Scientist: A tyrosine on one of the target's helices sits against a strand and a helix of our starting minibinder. The target is a polymerase nucleotidyl transferase domain-containing protein from Candidatus Moranbacteria, possibly just one domain of it.

Target: MTKIQGLENYKSVEIQNTILSHIDYLREHFYLEDLDFSIQGIIPFGSRILGFPGRESDLDIKIQYIGSAREDDLFNALNNKKTRLNIEDIEVDFYPEKILTNC

Starting binder: QSSSSGKYIVALDKNGKYVHMQLLSKDMSKSLEKKKEKHGVEYKYVNELSLKELEKVYEYLKKKYEKYKNEKATAYMYKNFLEVIKKEIEKKKQ

Here is the predicted structure of the unmutated complex.
Amino acid sequence: MTKIQGLENYKSVEIQNTILSHIDYLREHFYLEDLDFSIQGIIPFGSRILGFPGRESDLDIKIQYIGSAREDDLFNALNNKKTRLNIEDIEVDFYPEKILTNC
Amino acid sequence: QSSSSGKYIVALDKNGKYVHMQLLSKDMSKSLEKKKEKHGVEYKYVNELSLKELEKVYEYLKKKYEKYKNEKATAYMYKNFLEVIKKEIEKKKQ
């Protein structure tokens, strides 16, 4: 996982495990996720990776997945205001990206 | 020396049922406090769990591993969690 501006002192595995544990929590306890998806990749991107974050910039995380879940449904479930993930004071925005399984 | 990078914590509900587990670094403590306030769970360090609690968590994590074993990163996370719990169980049985 690439270094993230504002979180440079965190190990990449710590960030990845925080994200995965958060998603696991959402899968178990909020029933927001009758969605069929299997995570294939977790990719930071956006201003904090390019080095141009504002003070209030979110951390953008691409979630590559396979399964029948619609990207819009996953986006709404992962980014719900009631359950939004913060790492320190940085909000995490998830961007699910369905990848093809028939190749 | 206090661990600055590698302590595992477990969240349990009021009945002692597993909610989730994560690796805690000192710099993630604000996110943890937010979760405690929002979700009404108690976080304990793995070394603070009783043998009975550890065995219960271990069995639950085995189920999670099997459920997600085809999701590579998630399966790897649970495998690591299982090793952490197993080591603590062995320590408490000495």
């Amino acid at each position: 996982m690439t270094k993230i501006q504002g979180l440079e002192n965190y190990k990449s595995v710590e960030i990845q495990n925080t994200i995965l544990s958060h998603i696991d929590y959402l899968r178990e306890h909020f029933y927001l996720e009758d969605l069929d998806f299997s995570i294939q990749g977790i990719i930071p991107f956006g201003s904090r990776i390019l080095g141009f974050p504002g003070r209030e910039s979110d951390l953008d995380i691409k979630i590559q997945y396979i399964g029948s879940a619609r990207e819009d449904d996953l986006f709404n479930a992962l980014n719900n205001k009631k359950t939004r993930l913060n790492i320190e004071d940085i909000e995490v925005d998830f961007y699910p990206e369905k990848i093809l399984t028939n190749c | 020396q206090s661990s600055s990078s590698g302590k595992y914590i477990v969240a349990l509900d009021k009945n002692g049922k597993y909610v989730h587990m994560q690796l805690l670094s000192k710099d993630m403590s604000k996110s943890l406090e937010k979760k405690k306030e929002k979700h009404g769970v108690e976080y304990k360090y793995v070394n603070e769990l009783s043998l009975k609690e550890l065995e219960k968590v271990y069995e639950y994590l085995k189920k999670k591993y099997e459920k997600y074993k085809n999701e590579k990163a998630t399966a790897y996370m649970y495998k690591n969690f299982l090793e952490v719990i197993k080591k603590e169980i062995e320590k408490k049985k000495q």

Colleague: That is the target's Tyr25. All structures and binding outcomes here are computational predictions, with no measurement behind them. Each variant is compared with the parent, the best design up to that point.

Scientist: What does threonine in place of Ser5 do, in the binder's opening loop?

Colleague: It ranks about level with the parent. Ser5 only grazes the target's Glu14, and threonine makes no lasting contact, so little seems at stake. The parent stays.

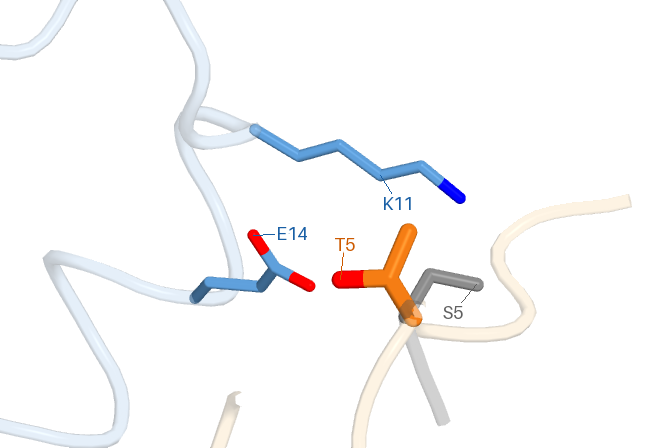
Threonine in place of Ser5 near Lys11 and Glu14, with the old side chain gray, the new one orange and target residues blue. In every panel, a dashed line is a polar contact in that particular model; the text goes by what most predictions agree on, which may be fewer bonds.

Scientist: How about serine in place of Lys34 in the first helix, with tyrosine in place of Ala73 and serine in place of Met77 in the third?

Colleague: That scores far below the parent, with no reliable pose. Lys34 and Ala73 barely reach the target, but Met77 lies against its Leu20 and Ser21. Losing that nonpolar cover could hurt, as could crowding by tyrosine; the swaps can't be separated.

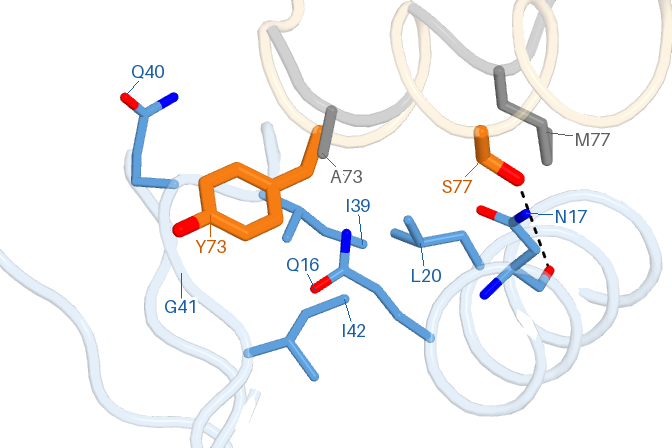
Tyrosine in place of Ala73 and serine in place of Met77, with the target's Gln16, Leu20 and Ile39 to Ile42.

Scientist: And leucine in place of Ala73 alone?

Colleague: It ranks higher and becomes the parent. Alanine only brushes the target's Gln16 and Leu20, whereas leucine nestles against Leu20 and Gly41, probably filling nonpolar space between helix and strand. The binder's Lys67 also gains a salt bridge, and Tyr68 a hydrogen bond, to the target's Glu28.

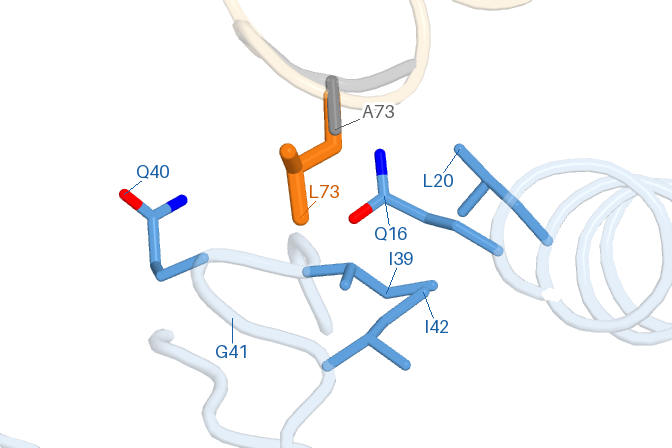
Leucine in place of Ala73, with the target's Gln16, Leu20 and Gly41.

Scientist: What about methionine in place of Leu23, on the second strand, and leucine in place of Glu71, in a loop?

Colleague: The predicted effect is strongly negative. Methionine still rests on the target's Glu14. Glu71, though, forms a salt bridge with the target's Arg27 and hydrogen bonds to Ser38 and the Ile39 backbone. Leucine can do none of this, and the pose shifts. That loss is the likelier cause, though it isn't isolated.

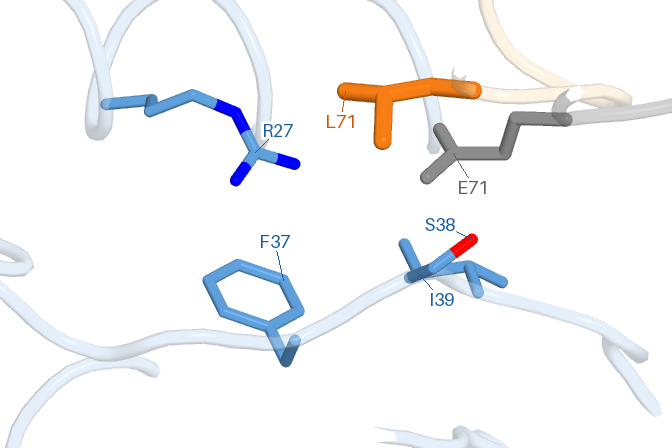
Leucine in place of Glu71, with the target's Arg27, Ser38 and Ile39.

Scientist: Take glutamine in place of His20, valine in place of Tyr68 and aspartate in place of Phe81.

Colleague: They are predicted to destabilize the complex severely, leaving no trustworthy pose. In the parent, His20 leans on the target's Ser21 and Tyr25, Tyr68 covers Arg27 and Glu28, and Phe81 skims Ser21. Removing all those rings may strip away too much surface, but no single swap can be blamed.

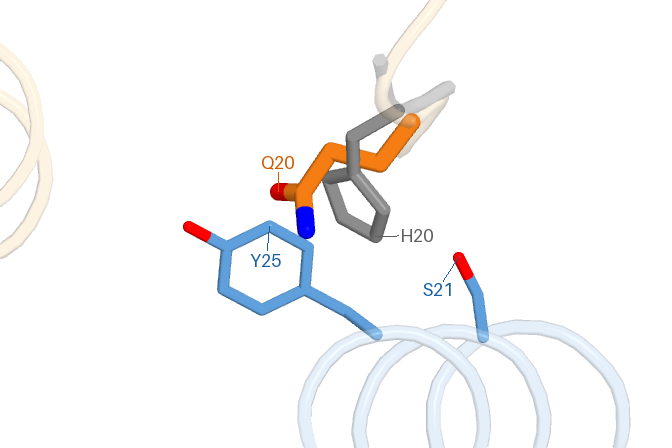
Glutamine in place of His20 by the target's Ser21 and Tyr25, with the variant overlaid on the earlier pose.

Scientist: What of arginine in place of Gln1, arginine in place of Met21 and methionine in place of Leu73?

Colleague: The variant ranks lower. Position 1 stays clear of the target, and Arg21 keeps the backbone hydrogen bond to the target's Ser21. Met73 reaches further than leucine, to the target's Gln16, Gln40 and Ile42, but the pose moves and the binder's Lys35 leaves Tyr25. Broader contact at one spot needn't improve the whole.

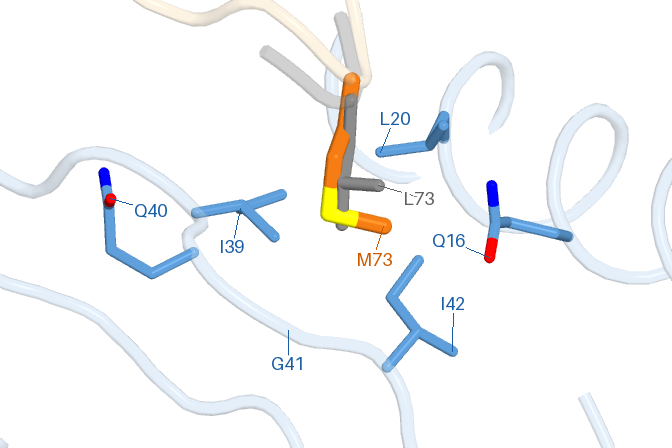
Methionine in place of Leu73, with the target's Gln16, Leu20 and Gln40 to Ile42.

Scientist: And arginine in place of Gln1 with proline in place of Ser25?

Colleague: It scores below the parent. Arg1 again finds no partner. The binder's Ser25, in a loop, lightly touches the target's Tyr10, Asn86 and Glu88, while proline grazes only Tyr10. Proline lacks a backbone hydrogen to donate and stiffens the chain, which may suit this loop poorly.

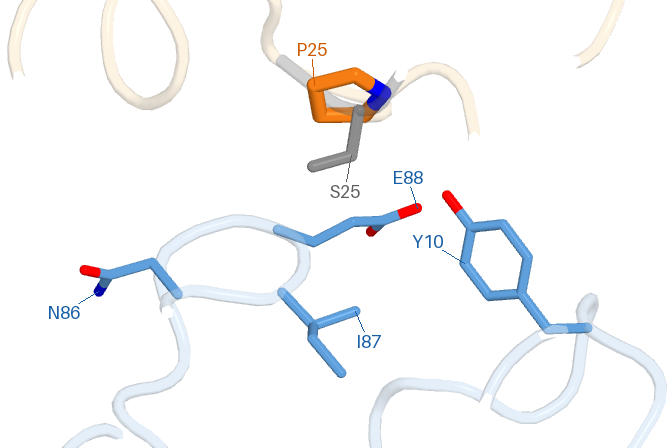
Proline in place of Ser25, with the target's Tyr10, Asn86 and Glu88.

Scientist: How do histidine in place of Lys35, leucine in place of Glu71 and glycine in place of Met77 fare?

Colleague: They are predicted to be very damaging, and no dependable pose emerges. The parent uses Lys35 against the target's Tyr25, Glu71 against Arg27 and the neighboring strand, and Met77 against Asn17, Leu20 and Ser21. Glycine also tends to weaken helices. Glu71 and Met77 each figure in an earlier steep drop, though never alone.

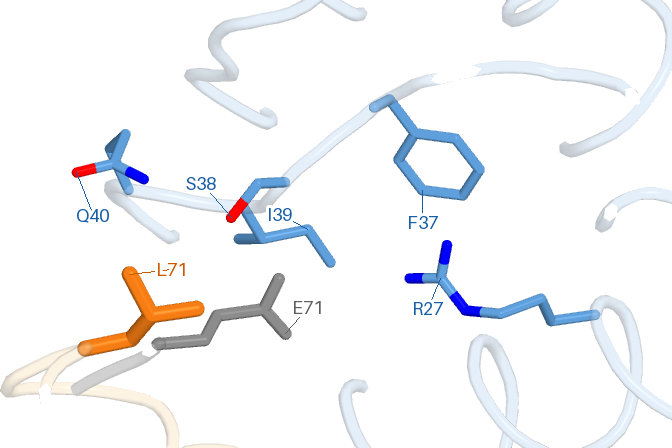
Leucine in place of Glu71, with the target's Arg27 and Phe37 to Gln40.

Scientist: What happens with leucine in place of Val19, on the second strand, and lysine in place of Asp27, in the following loop?

Colleague: The predicted effect is positive, and both swaps carry forward. Asp27 sits against the target's Glu88 and near Asp89, so replacing it plausibly relieves repulsion, although lysine finds no steady partner. Leu19 keeps the target's Tyr25 but loses His29. The pose shifts, bringing the binder's Gln22 and Leu23 onto Thr18, while Lys35 comes off Tyr25. Neither swap can take sole credit.

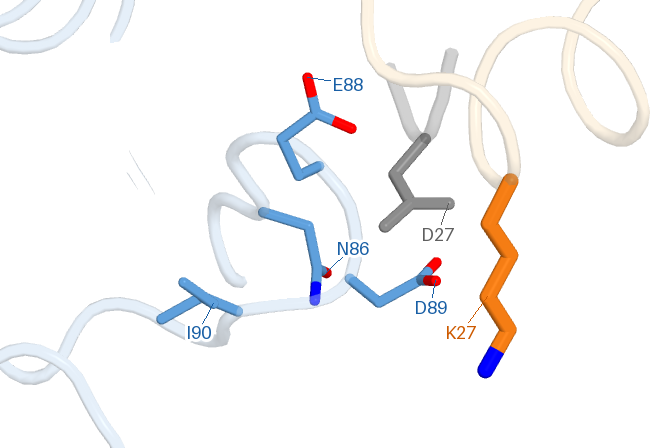
Lysine in place of Asp27, with the target's Asn86, Glu88 and Asp89.

Scientist: Now glutamine in place of Lys35, in the first helix?

Colleague: It ranks lower. Neither side chain holds a contact with the target, so the cause is unclear. Elsewhere, the binder's Gln22 and Leu23 lose packing on Thr18 and Ile15, while Glu71 gains hydrogen bonds to the target's strand.

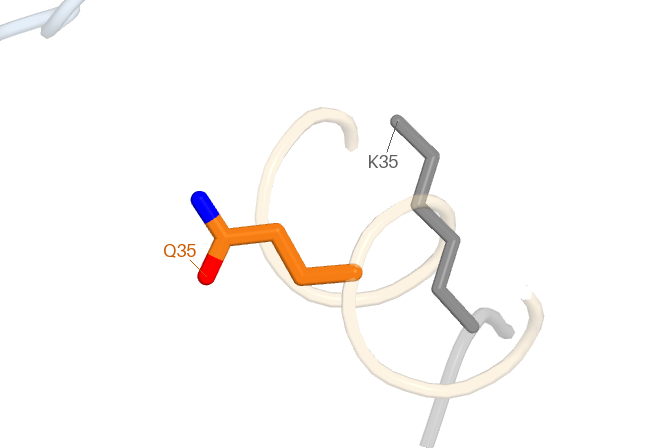
Glutamine in place of Lys35, with the old binder overlaid on the new pose and no target residue near enough to draw.

Scientist: And leucine in place of Phe81, in the third helix?

Colleague: That is predicted to destabilize the complex. In this parent, the ring lies across the target's Asn17 and Ser21, while leucine hardly reaches Ser21. The broad, flat side chain seems to cover this stretch of helix better.

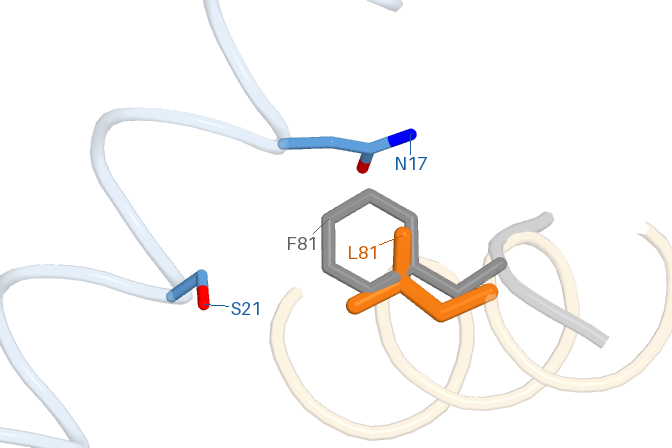
Leucine in place of Phe81, with the target's Asn17 and Ser21.

Scientist: What about glutamine in place of Phe81, with serine in place of Asn47?

Colleague: This also scores below the parent. Loop position 47 has no stable target contact either way. Gln81 hydrogen bonds to the target's Ser21, but that apparently doesn't repay the lost ring packing.

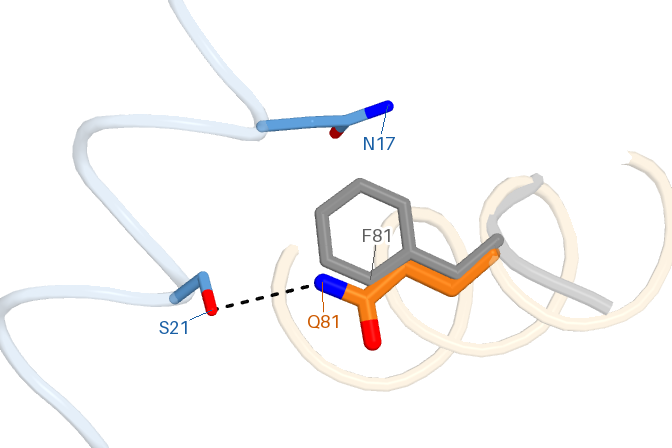
Glutamine in place of Phe81, with the target's Asn17 and Ser21.

Scientist: Consider glutamine in place of Lys35 together with arginine in place of Lys38.

Colleague: The predicted effect is negative. Neither position engages the target before or after. The binder's Tyr68 loses a hydrogen bond to the target's Asp24, but local contacts don't explain the result.

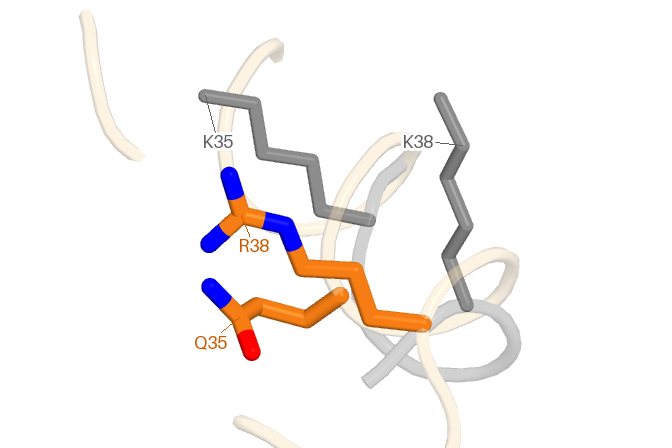
Glutamine in place of Lys35 and arginine in place of Lys38, with no target residue near enough to draw.

Scientist: What about arginine in place of Leu24, in a loop, and arginine in place of Tyr78, in the third helix?

Colleague: The pair ranks lower. Leu24 skims the target's Glu88, whereas Arg24 makes a backbone hydrogen bond to Tyr10. Tyr78 hydrogen bonds to the target's Asp24; Arg78 forms a salt bridge there and lies on Leu20, but nears the like-charged Arg27. The binder also loses contacts with Thr18. Which swap costs more is unresolved.

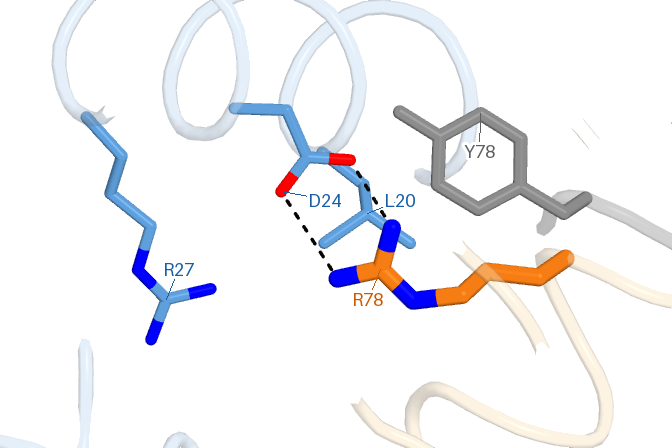
Arginine in place of Tyr78, with the target's Leu20, Asp24 and Arg27.

Scientist: And arginine in place of Tyr76 with leucine in place of Phe81?

Colleague: The combination is predicted to be damaging. Position 76 trades packing on the target's Val13 for a hydrogen bond to Gln16, and Leu81 again gives up the ring's cover of Asn17 and Ser21. Leucine ranks lower by itself, so arginine's share is uncertain.

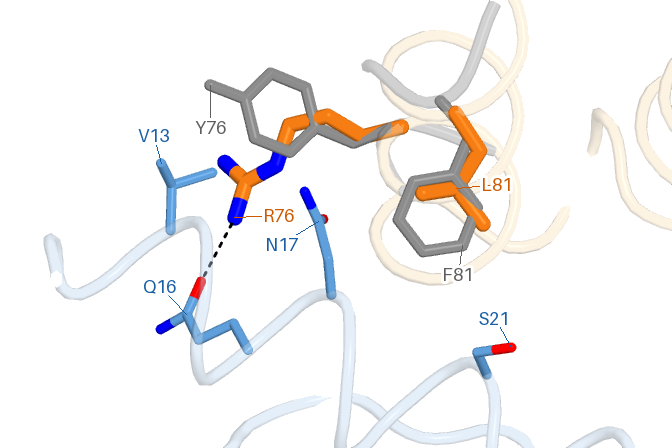
Arginine in place of Tyr76 and leucine in place of Phe81, with the target's Val13, Gln16, Asn17 and Ser21.

Scientist: How about valine in place of Leu19, lysine in place of Met21 and arginine in place of Tyr78?

Colleague: These are predicted to be advantageous, and together they make the new parent. The restored Val19 still rests on the target's Tyr25. Lys21 keeps methionine's backbone hydrogen bond to Ser21 and adds packing and hydrogen bonds at Asn17. Arg78 again pairs with Asp24, and the binder's Ser4 gains a hydrogen bond to Glu14. Since Arg78 also appears in a lower-ranking variant, Lys21 is a tempting explanation, but it isn't isolated.

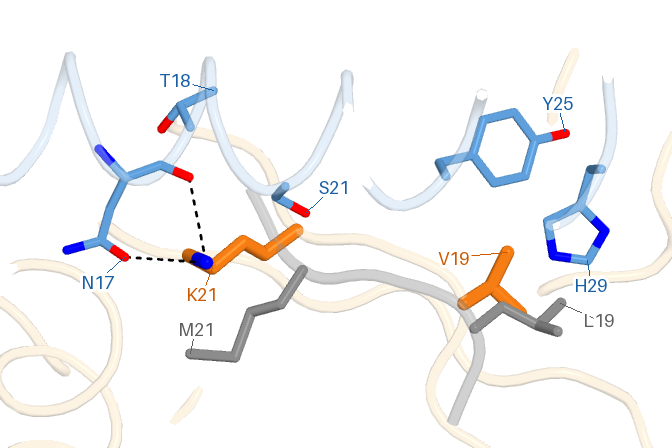
Lysine in place of Met21 and valine in place of Leu19, with the target's Asn17, Ser21 and Tyr25.

Scientist: What does tyrosine in place of His39 do, in the first helix?

Colleague: It is predicted to be tolerated, ranking about the same. Tyrosine settles on the target's Tyr25, which histidine only brushes, and the binder's Ser31 gains hydrogen bonds to Asp89. These bring no clear benefit, so His39 stays.

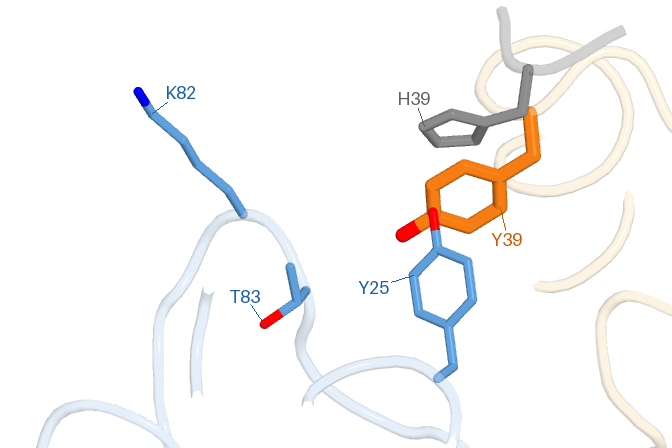
Tyrosine in place of His39, with the target's Tyr25, Lys82 and Thr83.

Scientist: And methionine in place of Ser4, in the opening loop?

Colleague: It ranks far lower. Serine's hydroxyl can hydrogen bond to the target's Glu14, while methionine merely lies against it. The binder's Tyr8 also leaves Asn17, and Asn80 leaves Val13, suggesting that this small polar residue helps seat a wider area.

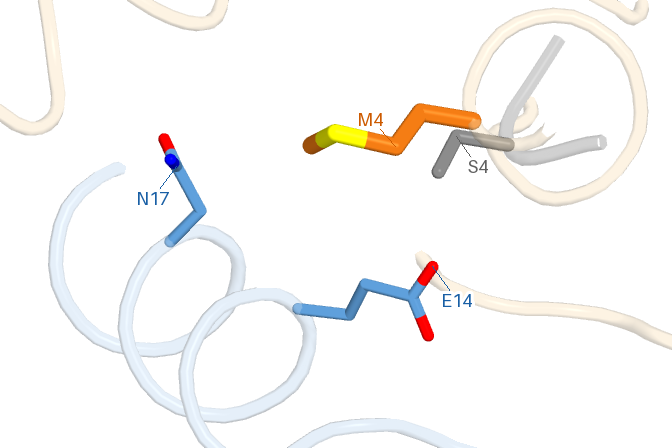
Methionine in place of Ser4, with the target's Glu14 and Asn17.

Scientist: Which design comes out best overall?

Colleague: The one carrying Lys21, Lys27, Leu73 and Arg78, with Val19 restored. It ranks far above the start, and its interface is confidently predicted.

Final binder: QSSSSGKYIVALDKNGKYVHKQLLSKKMSKSLEKKKEKHGVEYKYVNELSLKELEKVYEYLKKKYEKYKNEKLTAYMRKNFLEVIKKEIEKKKQ

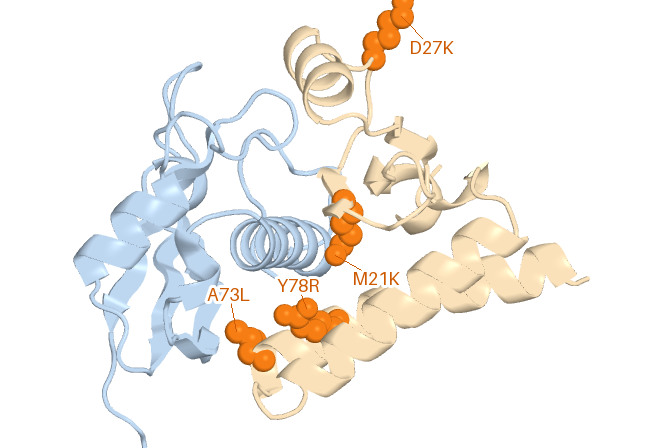
The final complex, with the target pale blue, the binder pale orange and side chains that differ from the start as orange spheres.

Scientist: So what does this target want from a binder?

Colleague: The predictions favor nonpolar packing around the target's Leu20, edged with polar partners. Single swaps support leucine at binder position 73, phenylalanine at 81 and serine at 4, beside the target's Glu14. Combined swaps point, less firmly, to Met77 on Leu20, Glu71 pairing with Arg27 and the target's strand, Lys21 at Asn17, and Arg78 at Asp24. In the final model, the binder's Leu23 also packs between Tyr10 and Ile87, Val19 rests on Tyr25, and Tyr60 and Lys64 hold Glu28.

The predictions disfavor methionine at binder position 4, loss of the ring at 81, and glutamine in place of Lys35, even without a direct contact there. With less certainty, they argue against leucine at 71, tiny residues at 77, proline at 25, and an acid at 27 facing the target's Glu88 and Asp89.